# Shaping an antibody against an HtaA domain

The target is an HtaA domain-containing protein from Micrococcaceae: MTVYPLELEWGLKNSFIAYLEALPDGRIEEHNGATRRDDVFVLPGRQQAGDNSFAFTGTIHFYGHHGVLDVTLDKFSLEHFGNRAVVYAEVSGVRIPVAQLAEVEAGDRTVLHSESVTLTDDGAAVLGGVYPPGASLAPLTIRSTH

The starting antibody Fv, numbered sequentially along each chain: VH: EVQLQESGAELMKPGASVKISCKATGYTLIDYLTEWIKQRPGHSLEWIGEISLLMDYAYYNEKVKGKVTFTADASSNTAYMQLSSLTSEDSAVYYCARADGAFDYWGQGTTLTVSS VL: DIELTQSPATLSVTPGDSVSLSCRASQSVGKYLHWYQQKSHESPRLLIKYASTSLSGIPSRFSGSGSGTDFTLSINSVETEDFGVYFCQQTYSGPYTFGGGTKLDIK

Predicted starting complex, target first:
Amino acid sequence: MTVYPLELEWGLKNSFIAYLEALPDGRIEEHNGATRRDDVFVLPGRQQAGDNSFAFTGTIHFYGHHGVLDVTLDKFSLEHFGNRAVVYAEVSGVRIPVAQLAEVEAGDRTVLHSESVTLTDDGAAVLGGVYPPGASLAPLTIRSTH
Amino acid sequence: EVQLQESGAELMKPGASVKISCKATGYTLIDYLTEWIKQRPGHSLEWIGEISLLMDYAYYNEKVKGKVTFTADASSNTAYMQLSSLTSEDSAVYYCARADGAFDYWGQGTTLTVSS
Amino acid sequence: DIELTQSPATLSVTPGDSVSLSCRASQSVGKYLHWYQQKSHESPRLLIKYASTSLSGIPSRFSGSGSGTDFTLSINSVETEDFGVYFCQQTYSGPYTFGGGTKLDIK
């Protein structure tokens, strides 16, 4: 079975990242293959065989406010259904929906893209309750790296 | 232009309370932490703590627990530090500062003198 | 608390000399180490953040290096306006702490 390389490119929420980086003890750390290019997290991944799902490797750790904000997102995945999708991440061993995508489209080397990304109820809790459910998030892209 | 304007010098008696203000201009106070720092004459800088309006959150150095209270008013874009039960050890210059990772803008300092 | 030890306590130099100021942390602070200048009767001024990041409006003769526990602020060709006290600060872990300072004096 041939698995071709993909990358998840997602900035999450620009204002959240900016706020965290303005904290004196604020830290955003990428591990296990996750990197950050400009203001976008980049996670390597693959399409699951024969279905509408994607799995990514990499870990992102957010820390600030003397540990009041201390969140690790791991094992990102995406399930799409028509022109909609849901992004999941593992938090403290529990897989949660972080964001919903609408108007999902594809292009040349773009496996999946959406400009309409919104925060879920569970995702809002994960980000410390700073943003309400339904808050607009950064565009999300899954791109072929070949 | 980012500026922090502190209230003027204070001469106080032991046991009193004082409230120092820090008015921000050129930015919105809710978007950044406000830090408070103490400097006794001839000494280094001592971090007192910080307040975030966004997170509805204040954090204090353990050494000043019970001595200091932070508040802020978004409508006037002003942060406040109240010191209670003053002693001669509280005589110092007090700074407010904006955090953007490090403390990138500082108030001019408020001199507090506590004398019996 | 993370203790920051600055050395030397006082450094006497002639304008035009190049100098290095040391800051040592009692445990690793990664790159969360910042440098400030304080002139007599003035507020501190941020010179370098995150060990080595330069700031707009700060003369290029100031530079920082190091990570973990050992940090250096370098001043190439000291000018008369540079005399004052220099503080390092860590923001890795609360309570945030400052070093005791290095006083840069004219010789």

All structures and binding effects here come from computation, not measurement.

## The contacts around the target's His65 and His66

What happens with phenylalanine in place of light-chain Tyr96? The predicted effect is neutral, and the starting design remains the incumbent. Either ring rests against the target's Pro24, Asp25 and His66, suggesting that the hydroxyl adds little here.

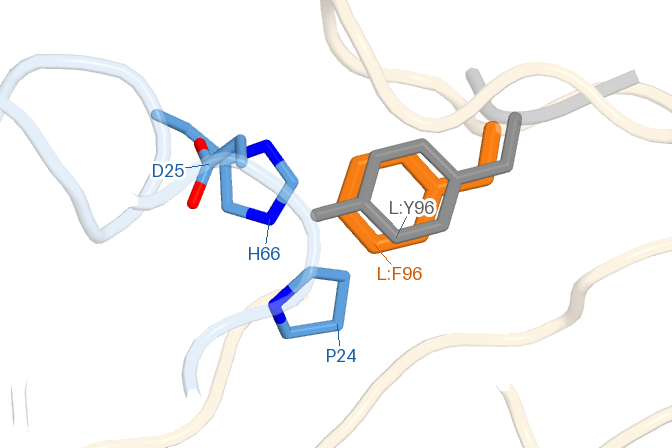
Phenylalanine (orange) in place of light-chain Tyr96 (gray), with the target's Pro24, Asp25 and His66 (blue). The close-ups each come from a single predicted structure, whose polar contacts are dashed; some don't hold up in repeat predictions, and the text doesn't count them.

How does leucine fare in place of heavy-chain Tyr57? The predicted effect is positive, making this the incumbent. Leucine keeps tyrosine's contact with the target's His65 and also reaches Val68, a natural partner for a branched nonpolar side chain. Heavy-chain Leu33 meanwhile gains contact with the target's Tyr19.

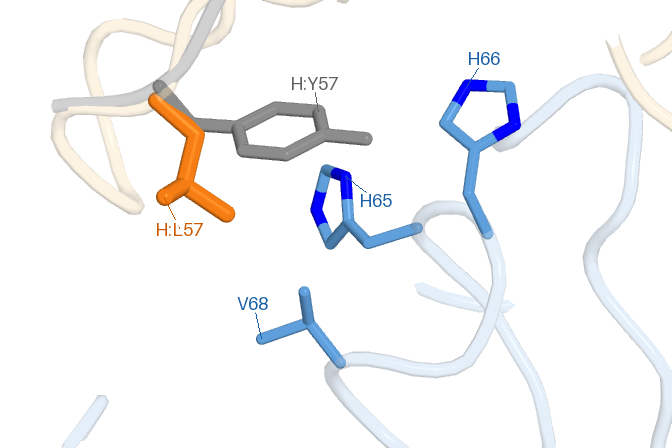
Leucine in place of heavy-chain Tyr57, with the target's His65, His66 and Val68.

## The heavy chain facing the target's Tyr19 and Leu23

What about histidine in place of heavy-chain Leu33, with glycine in place of heavy-chain Leu54? The pair has a negative predicted effect and is dropped. Leu33 touches the target's Tyr19, Leu23 and His65, but histidine keeps only Leu23. Glycine gives up Leu54's contacts with the target's Tyr19 and Val130. Either loss of nonpolar packing could be responsible.

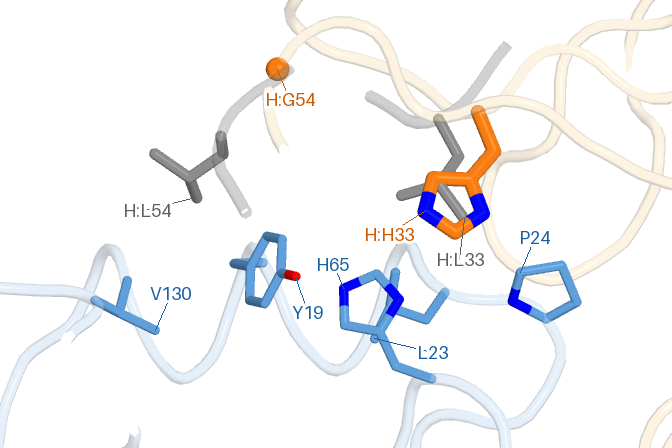
Histidine and glycine in place of heavy-chain Leu33 and Leu54, with the target's Tyr19, Leu23, His65 and Val130.

And tyrosine alone in place of heavy-chain Leu33? The predicted effect is negative, so leucine stays. Tyrosine adds a hydrogen bond to the target's His65 but loses Tyr19. Hydrogen bonds also vanish between heavy-chain Ser52 and the target's Tyr19, and between light-chain Tyr32 and the target's Gly26 backbone. The bulky ring probably displaces its neighbors.

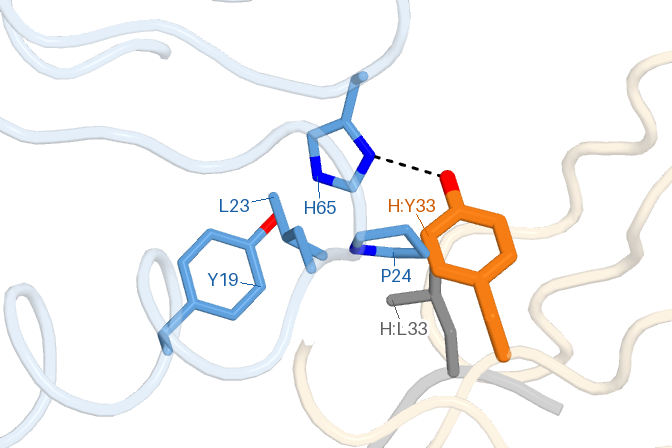
Tyrosine in place of heavy-chain Leu33, with the target's Tyr19, Leu23, Pro24 and His65.

What comes of histidine in place of heavy-chain Leu33 and leucine in place of heavy-chain Glu35? Here the predicted effect is negative, and the incumbent stands. Histidine touches the target's Leu23 and His65 but misses Tyr19, while position 35 loses its faint contact with Pro24. As in the other trials with a ring at 33, heavy-chain Met55 leaves the target's Val130, hinting at crowding.

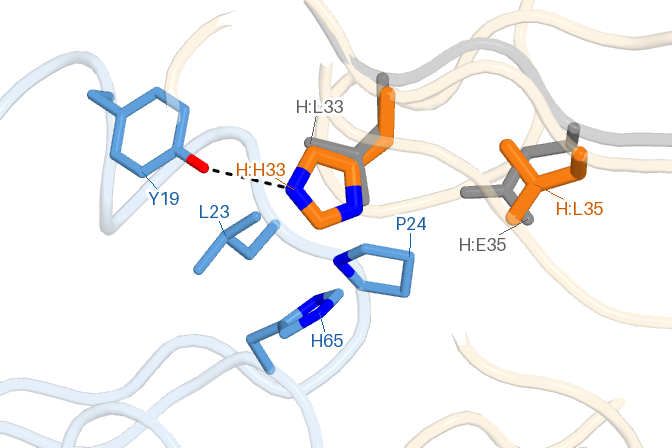
Histidine and leucine in place of heavy-chain Leu33 and Glu35, with the target's Tyr19, Leu23, Pro24 and His65.

How about valine in place of heavy-chain Leu33, with phenylalanine in place of heavy-chain Met55? Their predicted effect is positive, and both are carried forward. Valine retains only the target's Leu23, while phenylalanine meets Tyr19, His65 and Val130, as methionine does. No new partners explain the gain. A rigid ring may cover that patch better, but the trial cannot separate the changes.

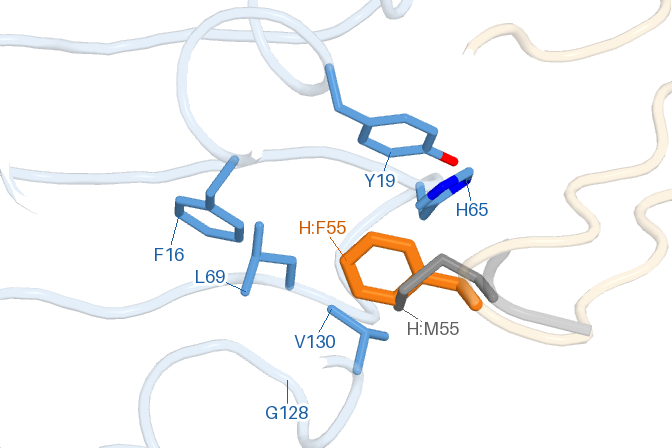
Phenylalanine in place of heavy-chain Met55, with target residues including Tyr19, His65, Leu69 and Val130.

## The light-chain loops and heavy-chain CDR-H2

What does aspartate do in place of light-chain Tyr92? The predicted effect is neutral, so tyrosine stays. Packing against the target's Arg27 gives way to a salt bridge, while the hydrogen bond from position 92's backbone survives. The charge pairing may merely repay the lost packing.

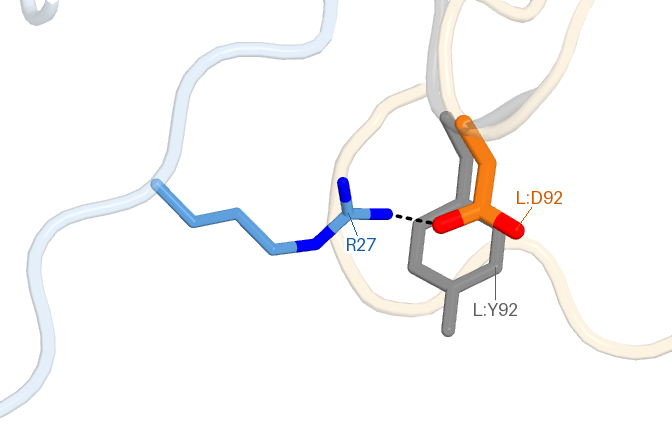
Aspartate in place of light-chain Tyr92, with the target's Arg27.

What follows from leucine in place of heavy-chain Ser52, asparagine in place of heavy-chain Asp100 and glutamate in place of light-chain Gly94? The predicted effect is strongly negative, and none is kept. Leucine trades serine's hydrogen bond to the target's Tyr19 for contact with His65, and heavy-chain Leu54 loses the target's Tyr19 and Val130. Asparagine remains peripheral, while glutamate gains a hydrogen bond to the target's His66. Disturbance around Tyr19 is a plausible cause, though no change is isolated.

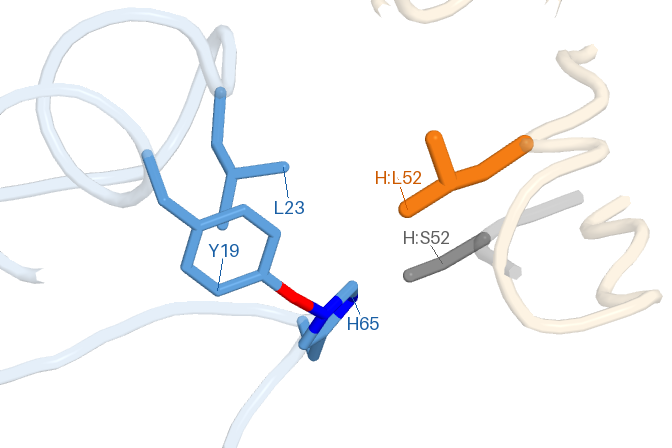
Leucine in place of heavy-chain Ser52, with the target's Tyr19, Leu23 and His65.

What if threonine goes in place of light-chain Ser52, and phenylalanine in place of light-chain Tyr96? With a neutral predicted effect, the incumbent holds. Neither residue at 52 steadily contacts the target, and phenylalanine again preserves tyrosine's packing.

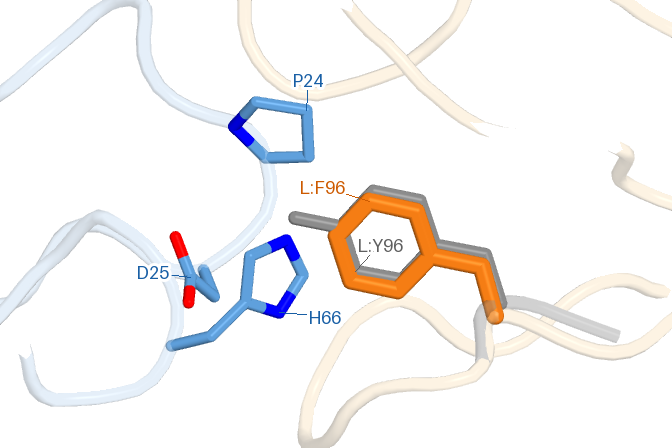
Phenylalanine in place of light-chain Tyr96, with the target's Pro24, Asp25 and His66.

How does asparagine do in place of heavy-chain Phe55? Its predicted effect is negative, so phenylalanine remains. Asparagine hydrogen-bonds to the target's His65 but abandons Tyr19 and Val130, and heavy-chain Leu57 loses the target's His65 and Val68. A small polar group seems a poor substitute for broad nonpolar coverage.

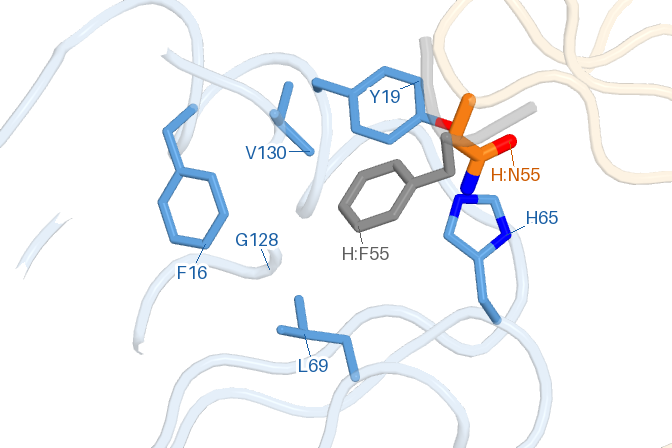
Asparagine in place of heavy-chain Phe55, with target residues including Tyr19, His65, Leu69 and Val130.

What about methionine in place of heavy-chain Leu54, asparagine in place of light-chain Gly94 and leucine in place of light-chain Tyr96? Together they have a negative predicted effect and are discarded. Methionine keeps the target's Tyr19 and Val130, and asparagine, like glycine, only grazes His66. Leucine loses the target's Asp25 and His66 and hardly reaches Pro24, while light-chain Tyr92 loses its hydrogen bond to the target's Arg27. The missing ring at 96 is the likeliest cause.

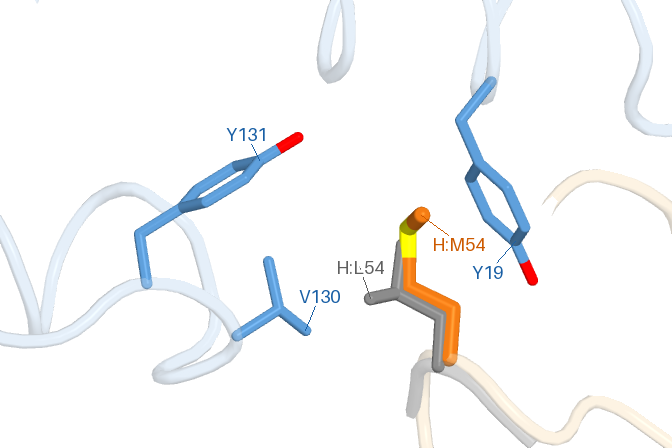
Methionine in place of heavy-chain Leu54, with the target's Tyr19, Val130 and Tyr131.

## The target's 21–27 stretch and the Val130 patch

What results from alanine in place of heavy-chain Val33 and phenylalanine in place of light-chain Tyr96? The predicted effect is neutral, leaving the incumbent unchanged. Alanine only brushes the target's Leu23, and phenylalanine packs as before. New hydrogen bonds from heavy-chain Glu50 and Ser52 to the target's His65 may offset the lighter packing.

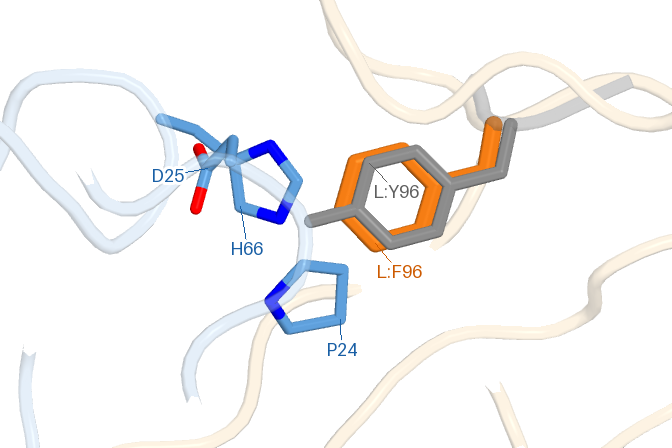
Phenylalanine in place of light-chain Tyr96, with the target's Pro24, Asp25 and His66.

And glycine in place of heavy-chain Leu54, histidine in place of heavy-chain Gly101 and phenylalanine in place of light-chain Tyr32? The predicted effect comes out negative, so the incumbent stays. Histidine adds packing against the target's Glu21 and Ala22 and a hydrogen bond to the Glu21 backbone. However, glycine loses the target's Tyr19 and most contact with Val130. Phenylalanine gains the target's Pro24 and Asp25 but cannot make tyrosine's hydrogen bond to Gly26. The losses apparently outweigh the gains.

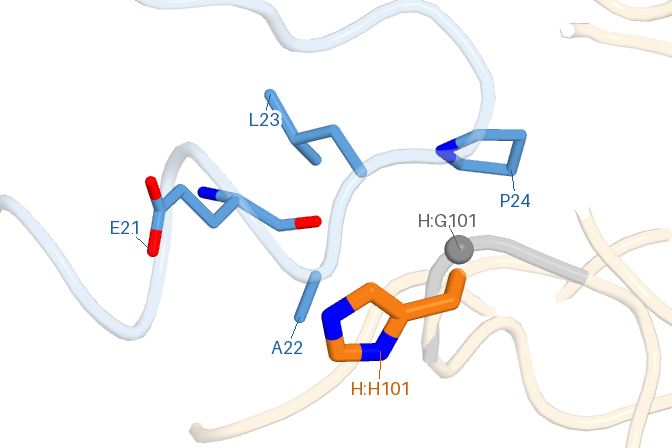
Histidine in place of heavy-chain Gly101, with the target's Glu21, Ala22, Leu23 and Pro24.

What happens with phenylalanine in place of heavy-chain Leu54, glutamine in place of heavy-chain Tyr59 and glycine in place of heavy-chain Ala99? The predicted effect is positive, and all are kept. Phenylalanine extends leucine's packing from the target's Tyr19 and Val130 to Phe16. Glutamine retains contact with the target's His66 and adds hydrogen bonds to His65's side chain and backbone. Glycine loosens contact with the target's Pro24, which heavy-chain Val33 picks up. Both the aromatic packing and the hydrogen bonds may contribute.

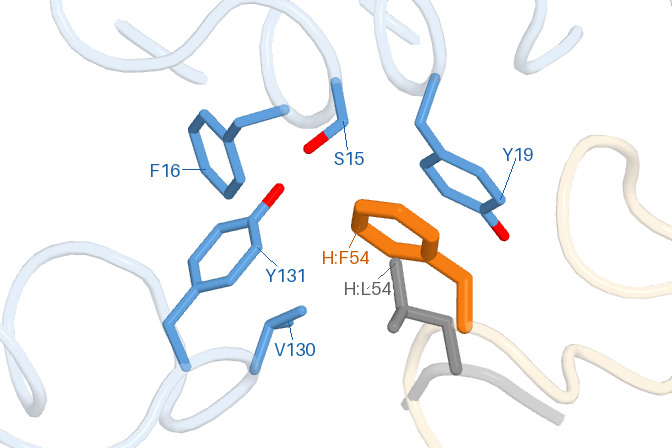
Phenylalanine in place of heavy-chain Leu54, with target residues including Phe16, Tyr19 and Val130.

## What this target wants

The best design carries heavy-chain Val33, Phe54, Phe55, Leu57, Gln59 and Gly99, and its predicted binding is far better than at the start: VH: EVQLQESGAELMKPGASVKISCKATGYTLIDYVTEWIKQRPGHSLEWIGEISLFFDLAQYNEKVKGKVTFTADASSNTAYMQLSSLTSEDSAVYYCARGDGAFDYWGQGTTLTVSS VL: DIELTQSPATLSVTPGDSVSLSCRASQSVGKYLHWYQQKSHESPRLLIKYASTSLSGIPSRFSGSGSGTDFTLSINSVETEDFGVYFCQQTYSGPYTFGGGTKLDIK

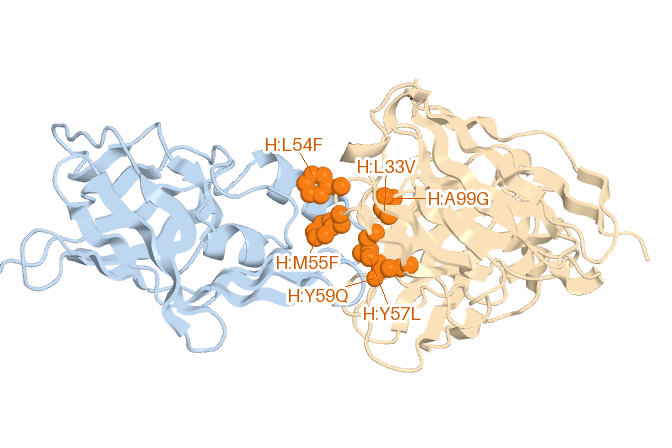
The final complex, with the target pale blue, the antibody pale orange and changed side chains as orange spheres.

The predictions favor large nonpolar side chains at heavy-chain 54 and 55, covering the target's Phe16, Tyr19, Leu69 and Val130, with leucine at 57 reaching Val68. Heavy-chain 33 suits a small aliphatic residue beside the target's Leu23. Polar partners complete this face: heavy-chain Ser52 for the target's Tyr19, Glu50 for His65 and His66, and Gln59 for His65.

Along the target's 21–27 stretch, the favored designs keep backbone hydrogen bonds to Ala22 from heavy-chain Gly101, to Pro24 from light-chain Thr91 and to Gly26 from light-chain Tyr32. Light-chain 96 appears to need an aromatic ring, while light-chain 92 accepts tyrosine or aspartate beside the target's Arg27.

The predictions argue against rings at heavy-chain 33, glycine at 54, asparagine at 55 and possibly bulk at 52. A new hydrogen bond does not appear to repay lost packing around the target's Tyr19 and Val130.